Q: The target is a bacterial HIT family protein, with this sequence: MSDDVFCRIISGELPCRKIYEDEHTLVFLDAADDVDGHTLVIPKKHVKNILDCDKETLAHVIETVQKVAKHYVDDCGWGGVDVMNANEPCAGQTVFHLHFHLVPRKADDGLPSFPKYTGTKLSKDELWQSLKMV
The starting minibinder is: QYYDLDYVLEKFKGSKAKYFYELVEEIRELLPGVDDEDFVYNIESEAAYILFMAANALASGADDDEIEAYRKSLRKLIEELKDELKERRQ

Structure prediction before any mutation:
């Protein structure tokens, strides 16, 4: 497995502004200055994204995401939290180490909640038939 | 979020910024030789992340040991680029 920048943060080779840590996960402020409180939740185990992640590791990460999001709302005075995860470059994944983004929100903060998409190109029935798992 | 290296270099202030420009230039010189678009995107993304950390550290007065850790991490990316180029067929 590749040694990525998040692995070096986990090992302590590179510093971070740590928010939370347990046996399986690390939580720290993102290095970019794009939005207040932009937070990363990562597994300590190196997995690329949710497409190659084992069930146990994914459960630990999601439990930590929930814990941190609740802390931001219940204890830190935020009104809500966006939780985002990109898988593969075409969806915007940058570092090939699984990471969830948390962006804490307040009413009228002026930030978008969802991207604006351009509409569908196929009918709903075509999409349904191609995507259904049942 | 993706940031290209020029954008991140604009975050640097002070005389110690020069220690990163040479490493970034080496990355830029090597990247066009790599055919794997996902690999290029990943290297650029990791380099940008390390540079954000370094810019924040310089702004905060980080010591030389911390600055060298960021430079060492960029050199590791350069070695990954060089290894990828050696394995590419012409």

A: All structures and binding outcomes here are computed, not measured.

Q: Round one makes the binder replacements Y2E, Y49W and E80R. Tyr49, on helix 3, packs against target Val5, Phe6 and Leu40 and hydrogen-bonds to Asp30 and Ala31; the other two make only glancing contact. Is predicted binding increased, decreased or unchanged?

A: Decreased. Trp49 keeps nonpolar contacts but loses both of those hydrogen bonds, while Glu2 and Arg80 approach like charges, target Asp34 and Arg8. Any of these could contribute.

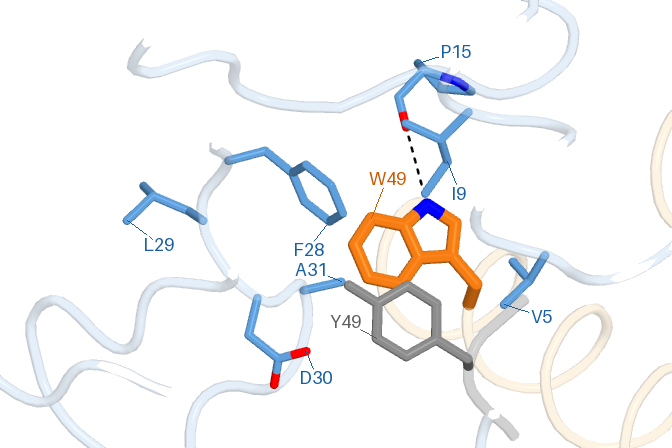
Y49W near target Val5, Asp30 and Ala31, with the old side chain gray, the new orange and target residues blue. Each close-up shows one of several predicted models, with close polar atoms joined by dashes; the text goes by what most predictions agree on, which may be fewer bonds.

Q: Next are E46M, M53A and N56Q. Glu46 touches target Asp4 and Val5, Met53 covers Ile9, Leu14 and Pro15, and Asn56 bonds to Ala31's backbone. Would this bind less well than the parent sequence?

A: No, about as well, by prediction. Ala53 and Gln56 give up those contacts, but Met46 adds target Arg8 and Tyr2 gains a bond to Asp34, perhaps compensating.

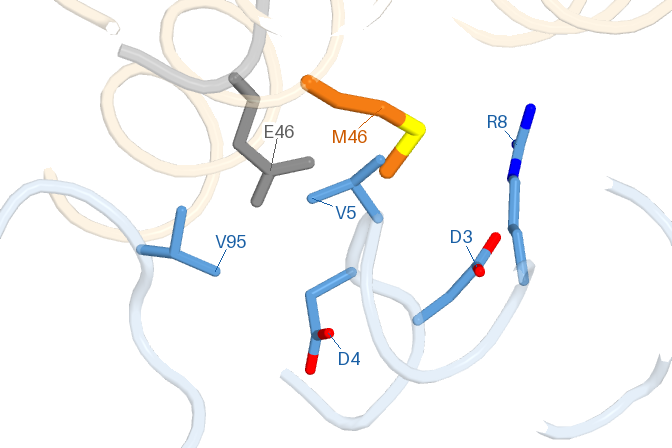
E46M beside target Asp4, Val5 and Arg8.

Q: Take Q1S, Y2N and N42Y. The first two positions only graze the target; Asn42 bonds to target Thr94's backbone and touches Phe96. Does this at least match the parent sequence?

A: Yes, it is predicted to match it. Tyr42 keeps the Phe96 contact without the hydrogen bond, suggesting that bond is dispensable.

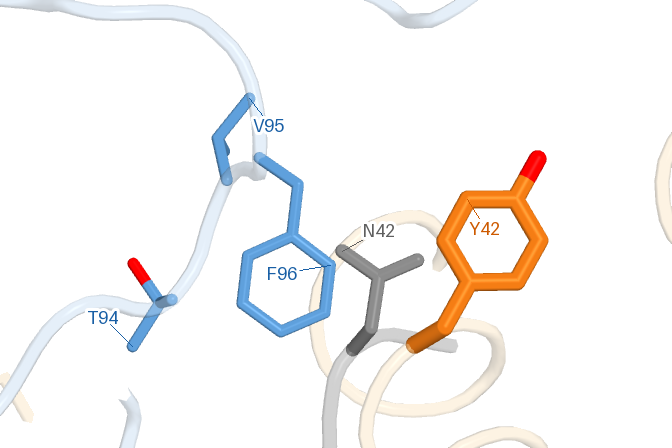
N42Y beside target Thr94 and Phe96.

Q: Now N56T, E66Y and S73N. Asn56 bonds to target Ala31; on helix 4, Glu66 touches target Pro15 and Ser73 bonds to Arg8. Stronger binder, weaker binder or no change?

A: A much weaker predicted binder. Asn73 still bonds to Arg8, but Thr56 loses its bond and Tyr66 has no stable contact. These losses may add up.

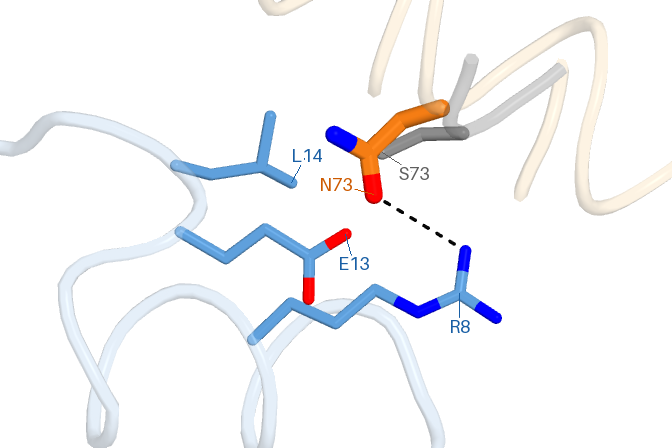
S73N near target Arg8 and Leu14.

Q: What about Y41E, F52N and E66A? Tyr41 lies against target Pro89, Gln93 and Thr94, Phe52 against Ala31 and Ala32, and Glu66 against Pro15. Would they raise or lower binding?

A: Lower it, the predictions say. Glu41 only brushes Thr94, Asn52 keeps just Ala31, and Ala66 loses Pro15. Smaller side chains probably cover these target loops less well.

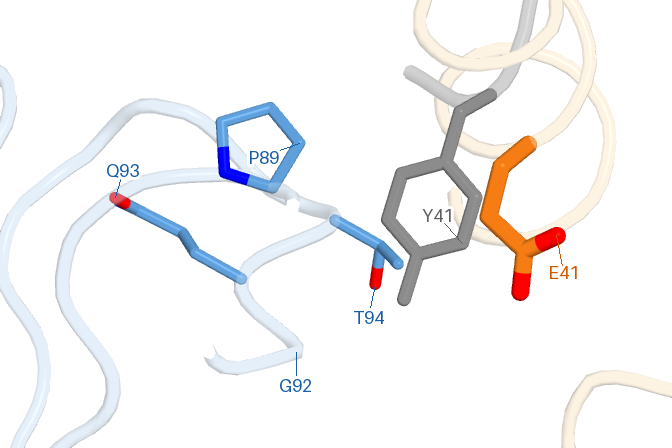
Y41E near target Pro89, Gln93 and Thr94.

Q: Classify E46A, M53G and E80Y. Glu46 sits on target Asp4 and Val5, Met53 on Ile9, Leu14 and Pro15, and Glu80 at the fringe.

A: Predicted binding is greatly decreased. Ala46 and Gly53 make almost no contact, and binder Tyr49 loses its bond to target Asp30. Alanine at 53 was tolerated alongside Met46, so shrinking both positions, or glycine loosening the helix, may explain it.

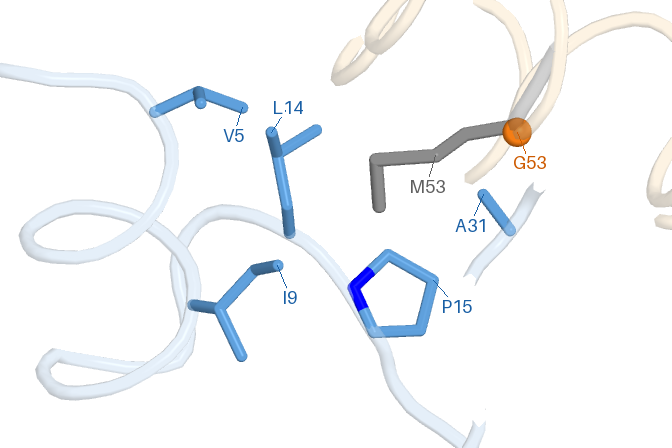
M53G near target Ile9, Leu14 and Pro15.

Q: Would Q1R, E46R and Y49I bind less well? Gln1 is peripheral, Glu46 bonds to target Val5's backbone, and Tyr49 sits between Val5, Phe6 and Asp30.

A: Yes, far less well in the predictions, with no reliable bound arrangement to inspect. Isoleucine lacks tyrosine's reach and hydroxyl, a possible cause.

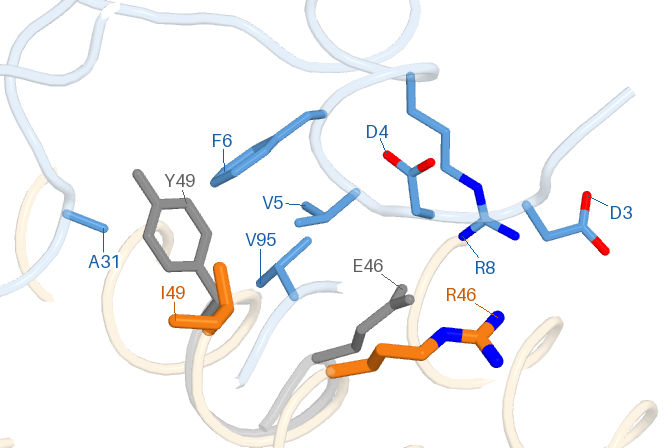
Y49I and E46R with target Asp4, Val5, Phe6 and Arg8.

Q: Consider Q1G, N42D and K76E. Gln1 hardly touches, Asn42 meets target Thr94 and Phe96, and Lys76 pairs with target Asp3 and Glu13 while near Arg8. Does this equal the parent sequence?

A: No, it is predicted to fall short. Asp42 touches target Met1 and Phe96. Glu76 pairs with Arg8 but faces both acids, a trade that may be unfavorable here.

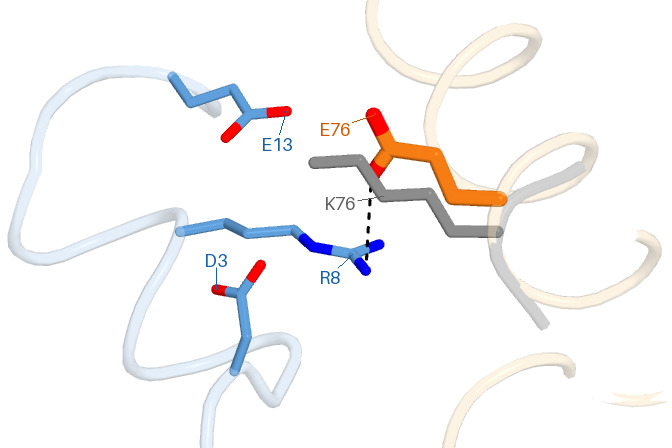
K76E among target Asp3, Arg8 and Glu13.

Q: Sort Y2P, N42D and S73A as stronger, weaker or no change. Tyr2 grazes target Thr94, Asn42 bonds to it, and Ser73 bonds to Arg8.

A: No predicted change. Pro2 has no lasting contact, Asp42 bonds to target Met1's backbone, and Ala73 rests on Leu14. Asp42 alone therefore seems unlikely to explain the previous drop.

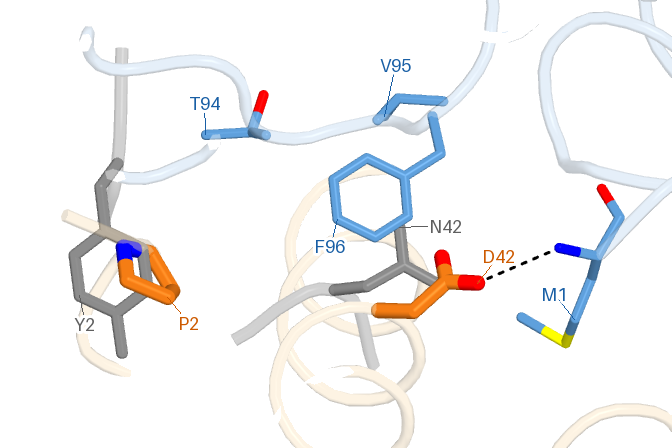
N42D and Y2P near target Met1, Thr94 and Phe96.

Q: Would N42V, E46N and K76H raise or lower binding? Asn42 bonds to target Thr94, Glu46 to Val5, and Lys76 pairs with Asp3 and Glu13.

A: Lower it sharply, by prediction. Val42 touches only Phe96, Asn46 scarcely reaches the target, and His76 bonds to Arg8 without forming salt bridges. Losing several polar links together is the likely cost.

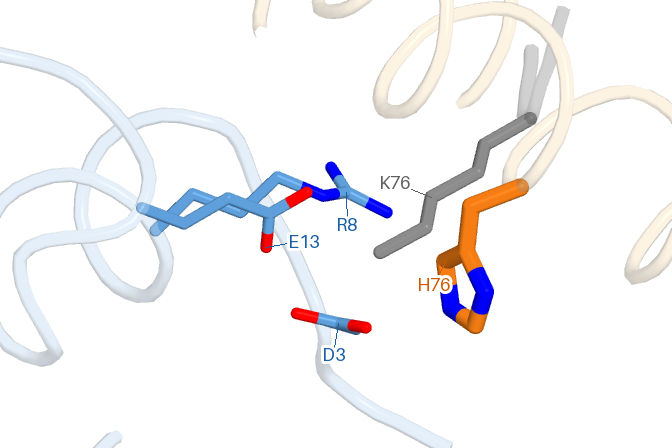
K76H among target Asp3, Arg8 and Glu13.

Q: Classify N42E, E46N and A69L. Asn42 contacts target Thr94 and Phe96, Glu46 contacts Asp4 and Val5, and Ala69 skims Glu13 and Leu14.

A: Predicted binding is increased, and this becomes the parent sequence. Glu42 bonds to target Met1's backbone and packs against Met1 and Phe96; Asn46 keeps the Val5 bond; Leu69 stays marginal. Binder Ile43 also gains Met1, and Ser45 bonds to Thr94. Holding the target's N-terminus may help, but Asn46 appeared in the last round too, so context evidently matters.

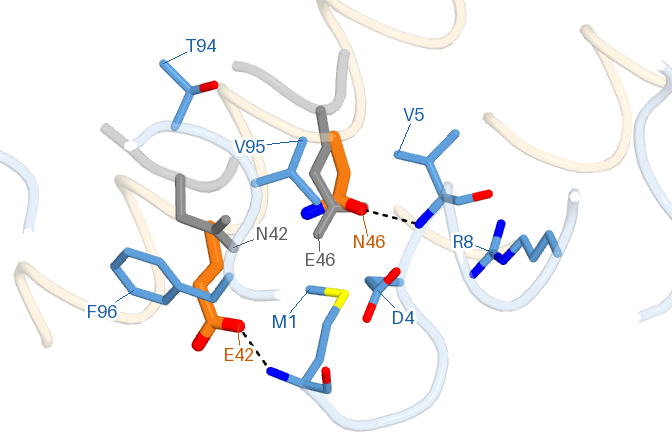
E46N and N42E near target Met1, Val5 and Phe96.

Q: Would I43M, N46H and L77K bind less well than this new parent sequence? Ile43 and Leu77 both touch target Met1, and Asn46 bonds to Val5.

A: Yes, far less well, as modelled. Both Met1 contacts vanish, as does Glu42's bond to it. His46 loses the Val5 bond, and Lys77 approaches the similarly charged target Arg8. Releasing the N-terminus probably hurts.

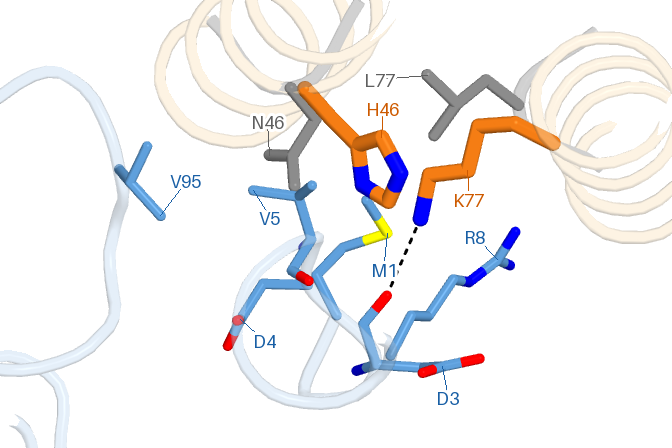
N46H and L77K near target Met1, Val5 and Arg8.

Q: Do S45A, N46K and M53Y at least keep pace? Ser45 bonds to target Thr94, Asn46 to Val5, and Met53 touches Ile9 and Leu14.

A: No, predicted binding falls far short. No dependable complex emerges, so contacts cannot explain why.

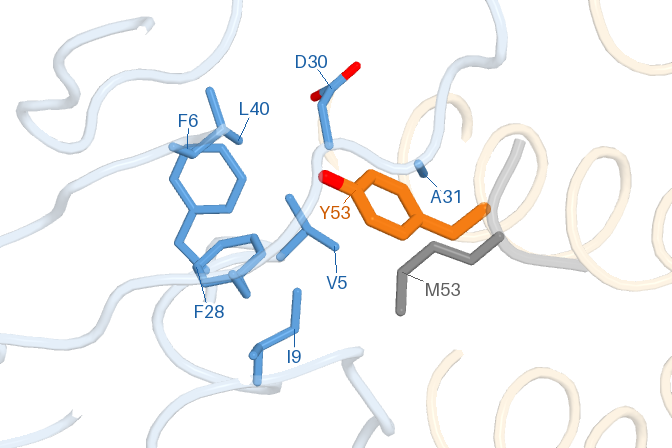
M53Y with target Val5, Ile9 and Phe28.

Q: Sort A48V, F52M and K76D. Ala48 has no regular target contact, Phe52 covers target Ala31 and Ala32, and Lys76 pairs with Glu13. Stronger, weaker or no change?

A: A stronger predicted binder, and all three carry forward. Val48 remains out of contact and Met52 keeps Ala32. Asp76 pairs with target Arg8, while binder Lys72 takes over Glu13. This charge matching may help, though Glu76 also paired with Arg8 in a weaker design, and no replacement is isolated.

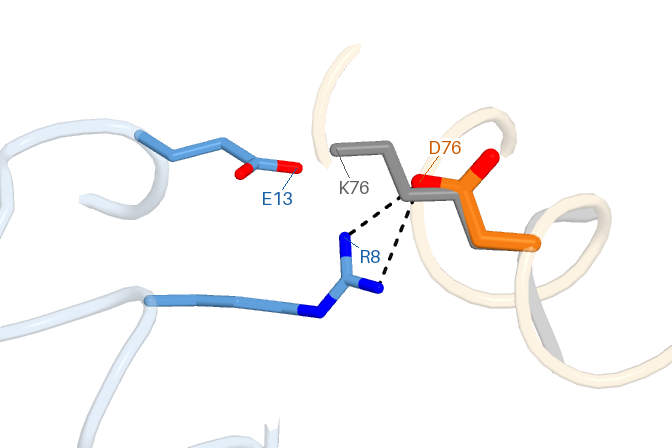
K76D beside target Arg8 and Glu13.

Q: Would E42D, N56Q and L77A raise or lower binding? Glu42 and Leu77 hold target Met1, and Asn56 bonds to Ala31.

A: Lower it, the predictions suggest. Gln56 adds a bond to target Asp33, but Asp42 and Ala77 lose Met1, and Lys72 loses Glu13. The losses apparently outweigh the gain.

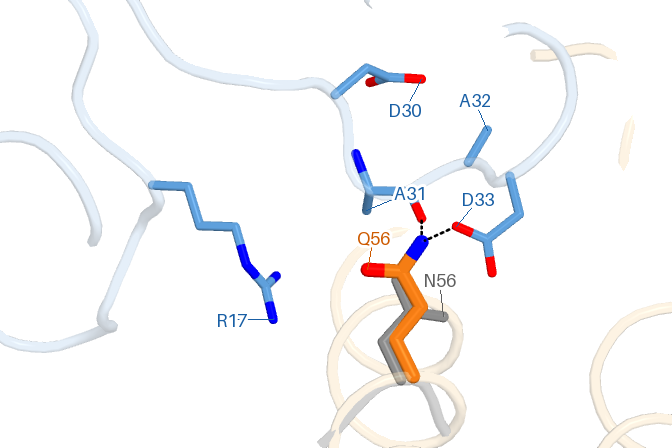
N56Q beside target Ala31 and Asp33.

Q: Classify S45D, Y49H and M52F. Ser45 bonds to target Thr94, Tyr49 to Asp30 and Ala31, and Met52 touches Ala32.

A: Greatly decreased, by prediction. Asp45 loses its bond, and His49 touches only target Val5 and Val95. Phe52 regains its earlier contacts, so the other two are likelier causes.

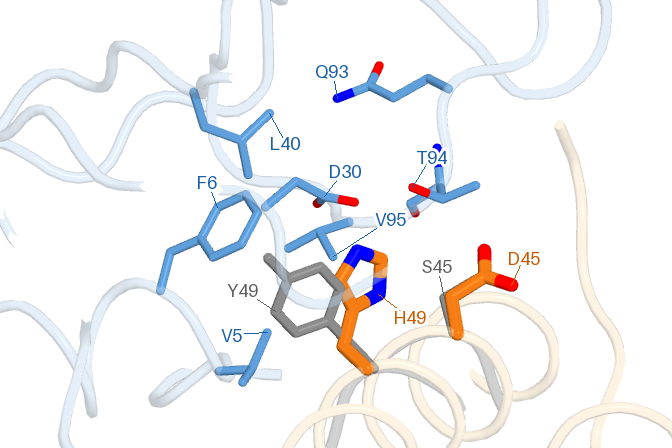
Y49H and S45D near target Val5, Asp30 and Thr94.

Q: Would D38R, N46I and Y70W bind less well? Asp38 grazes target Phe96, Asn46 bonds to Val5, and Tyr70 covers Leu14 and Pro15.

A: Yes, predicted binding is far weaker. Arg38 pairs with target Glu88 but nears Lys48, and Trp70 keeps its contacts. Ile46 trades Val5 for Met1, and binder Met53 leaves Ile9 and Leu14, suggesting helix 3 sits less well.

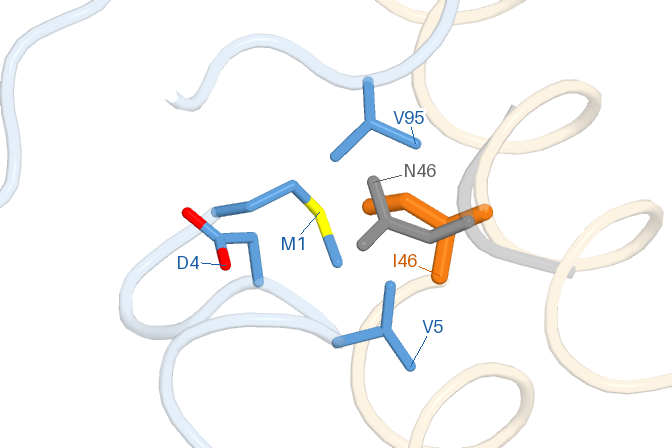
N46I near target Met1, Asp4 and Val5.

Q: Do D38N, M52A and E66L match the parent sequence or better? Asp38 skims target Phe96, Met52 touches Ala32, and Glu66 touches Pro15.

A: No, the prediction falls short. Asn38 is out of contact and Leu66 keeps Pro15. Ala52 no longer reaches Ala32, plausibly the main loss.

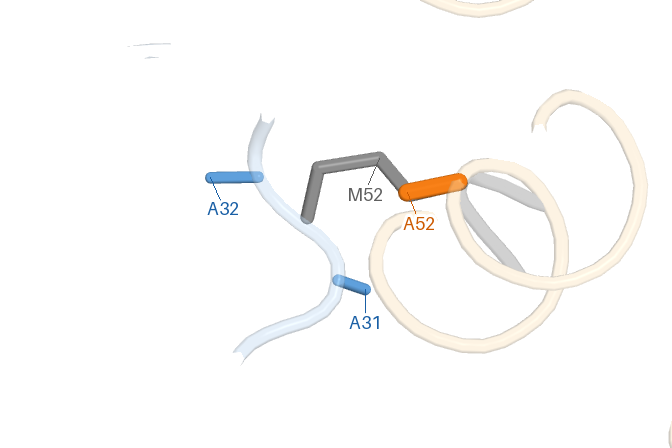
M52A beside target Ala31 and Ala32.

Q: Sort E42R, Y49W and L69E. Glu42 holds target Met1 and Phe96, Tyr49 bonds to Asp30 and Ala31, and Leu69 lies near Glu13. Which bin?

A: A much weaker predicted binder. Arg42 abandons its partners for target Asp3, and Glu69 stays marginal. Trp49 packs widely without either hydrogen bond, so bulk seems no substitute for them.

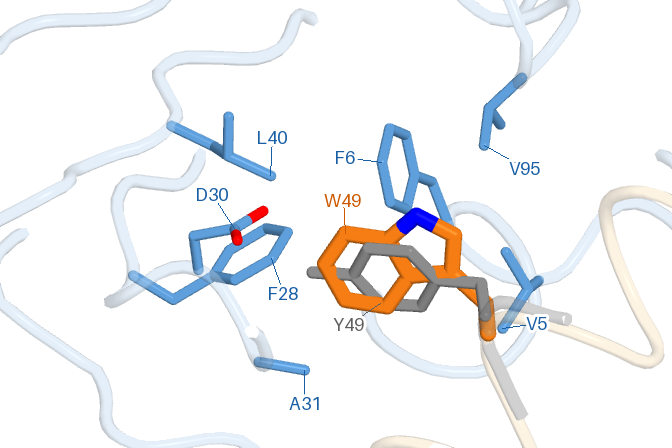
Y49W near target Phe6, Asp30 and Leu40.

Q: Which design is best overall?

A: The one carrying N42E, E46N, A48V, F52M, A69L and K76D, predicted to bind far better than the start, with a confidently modelled interface: QYYDLDYVLEKFKGSKAKYFYELVEEIRELLPGVDDEDFVYEIESNAVYILMMAANALASGADDDEIELYRKSLRDLIEELKDELKERRQ

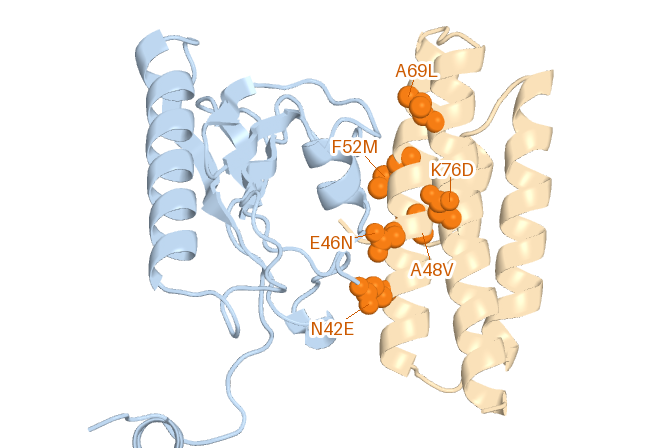
The final complex, with the target pale blue, the binder pale orange and changed side chains as orange spheres.

Q: What does this target want from a binder?

A: The predictions favor helix 3 as the anchor, with Tyr49 packing against target Val5 and Phe6 while bonding to Asp30 and Ala31. They favor Glu42 with nonpolar Ile43 and Leu77 around target Met1, and a side chain at 46, such as asparagine, that stays against Asp4 and Val5. Binder Tyr41 and Ser45 suit the target's Thr94 loop, and sizeable nonpolar groups at 52, 53 and 70 cover its Ala32, Ile9, Leu14 and Pro15. On helix 4, Asp76 and Lys72 complement target Arg8 and Glu13.

They argue against replacing Tyr49 or Ser45, putting positive charge at 42, 46 or 77, and shrinking several packing residues together. Since replacements always came in groups, each preference remains an inference.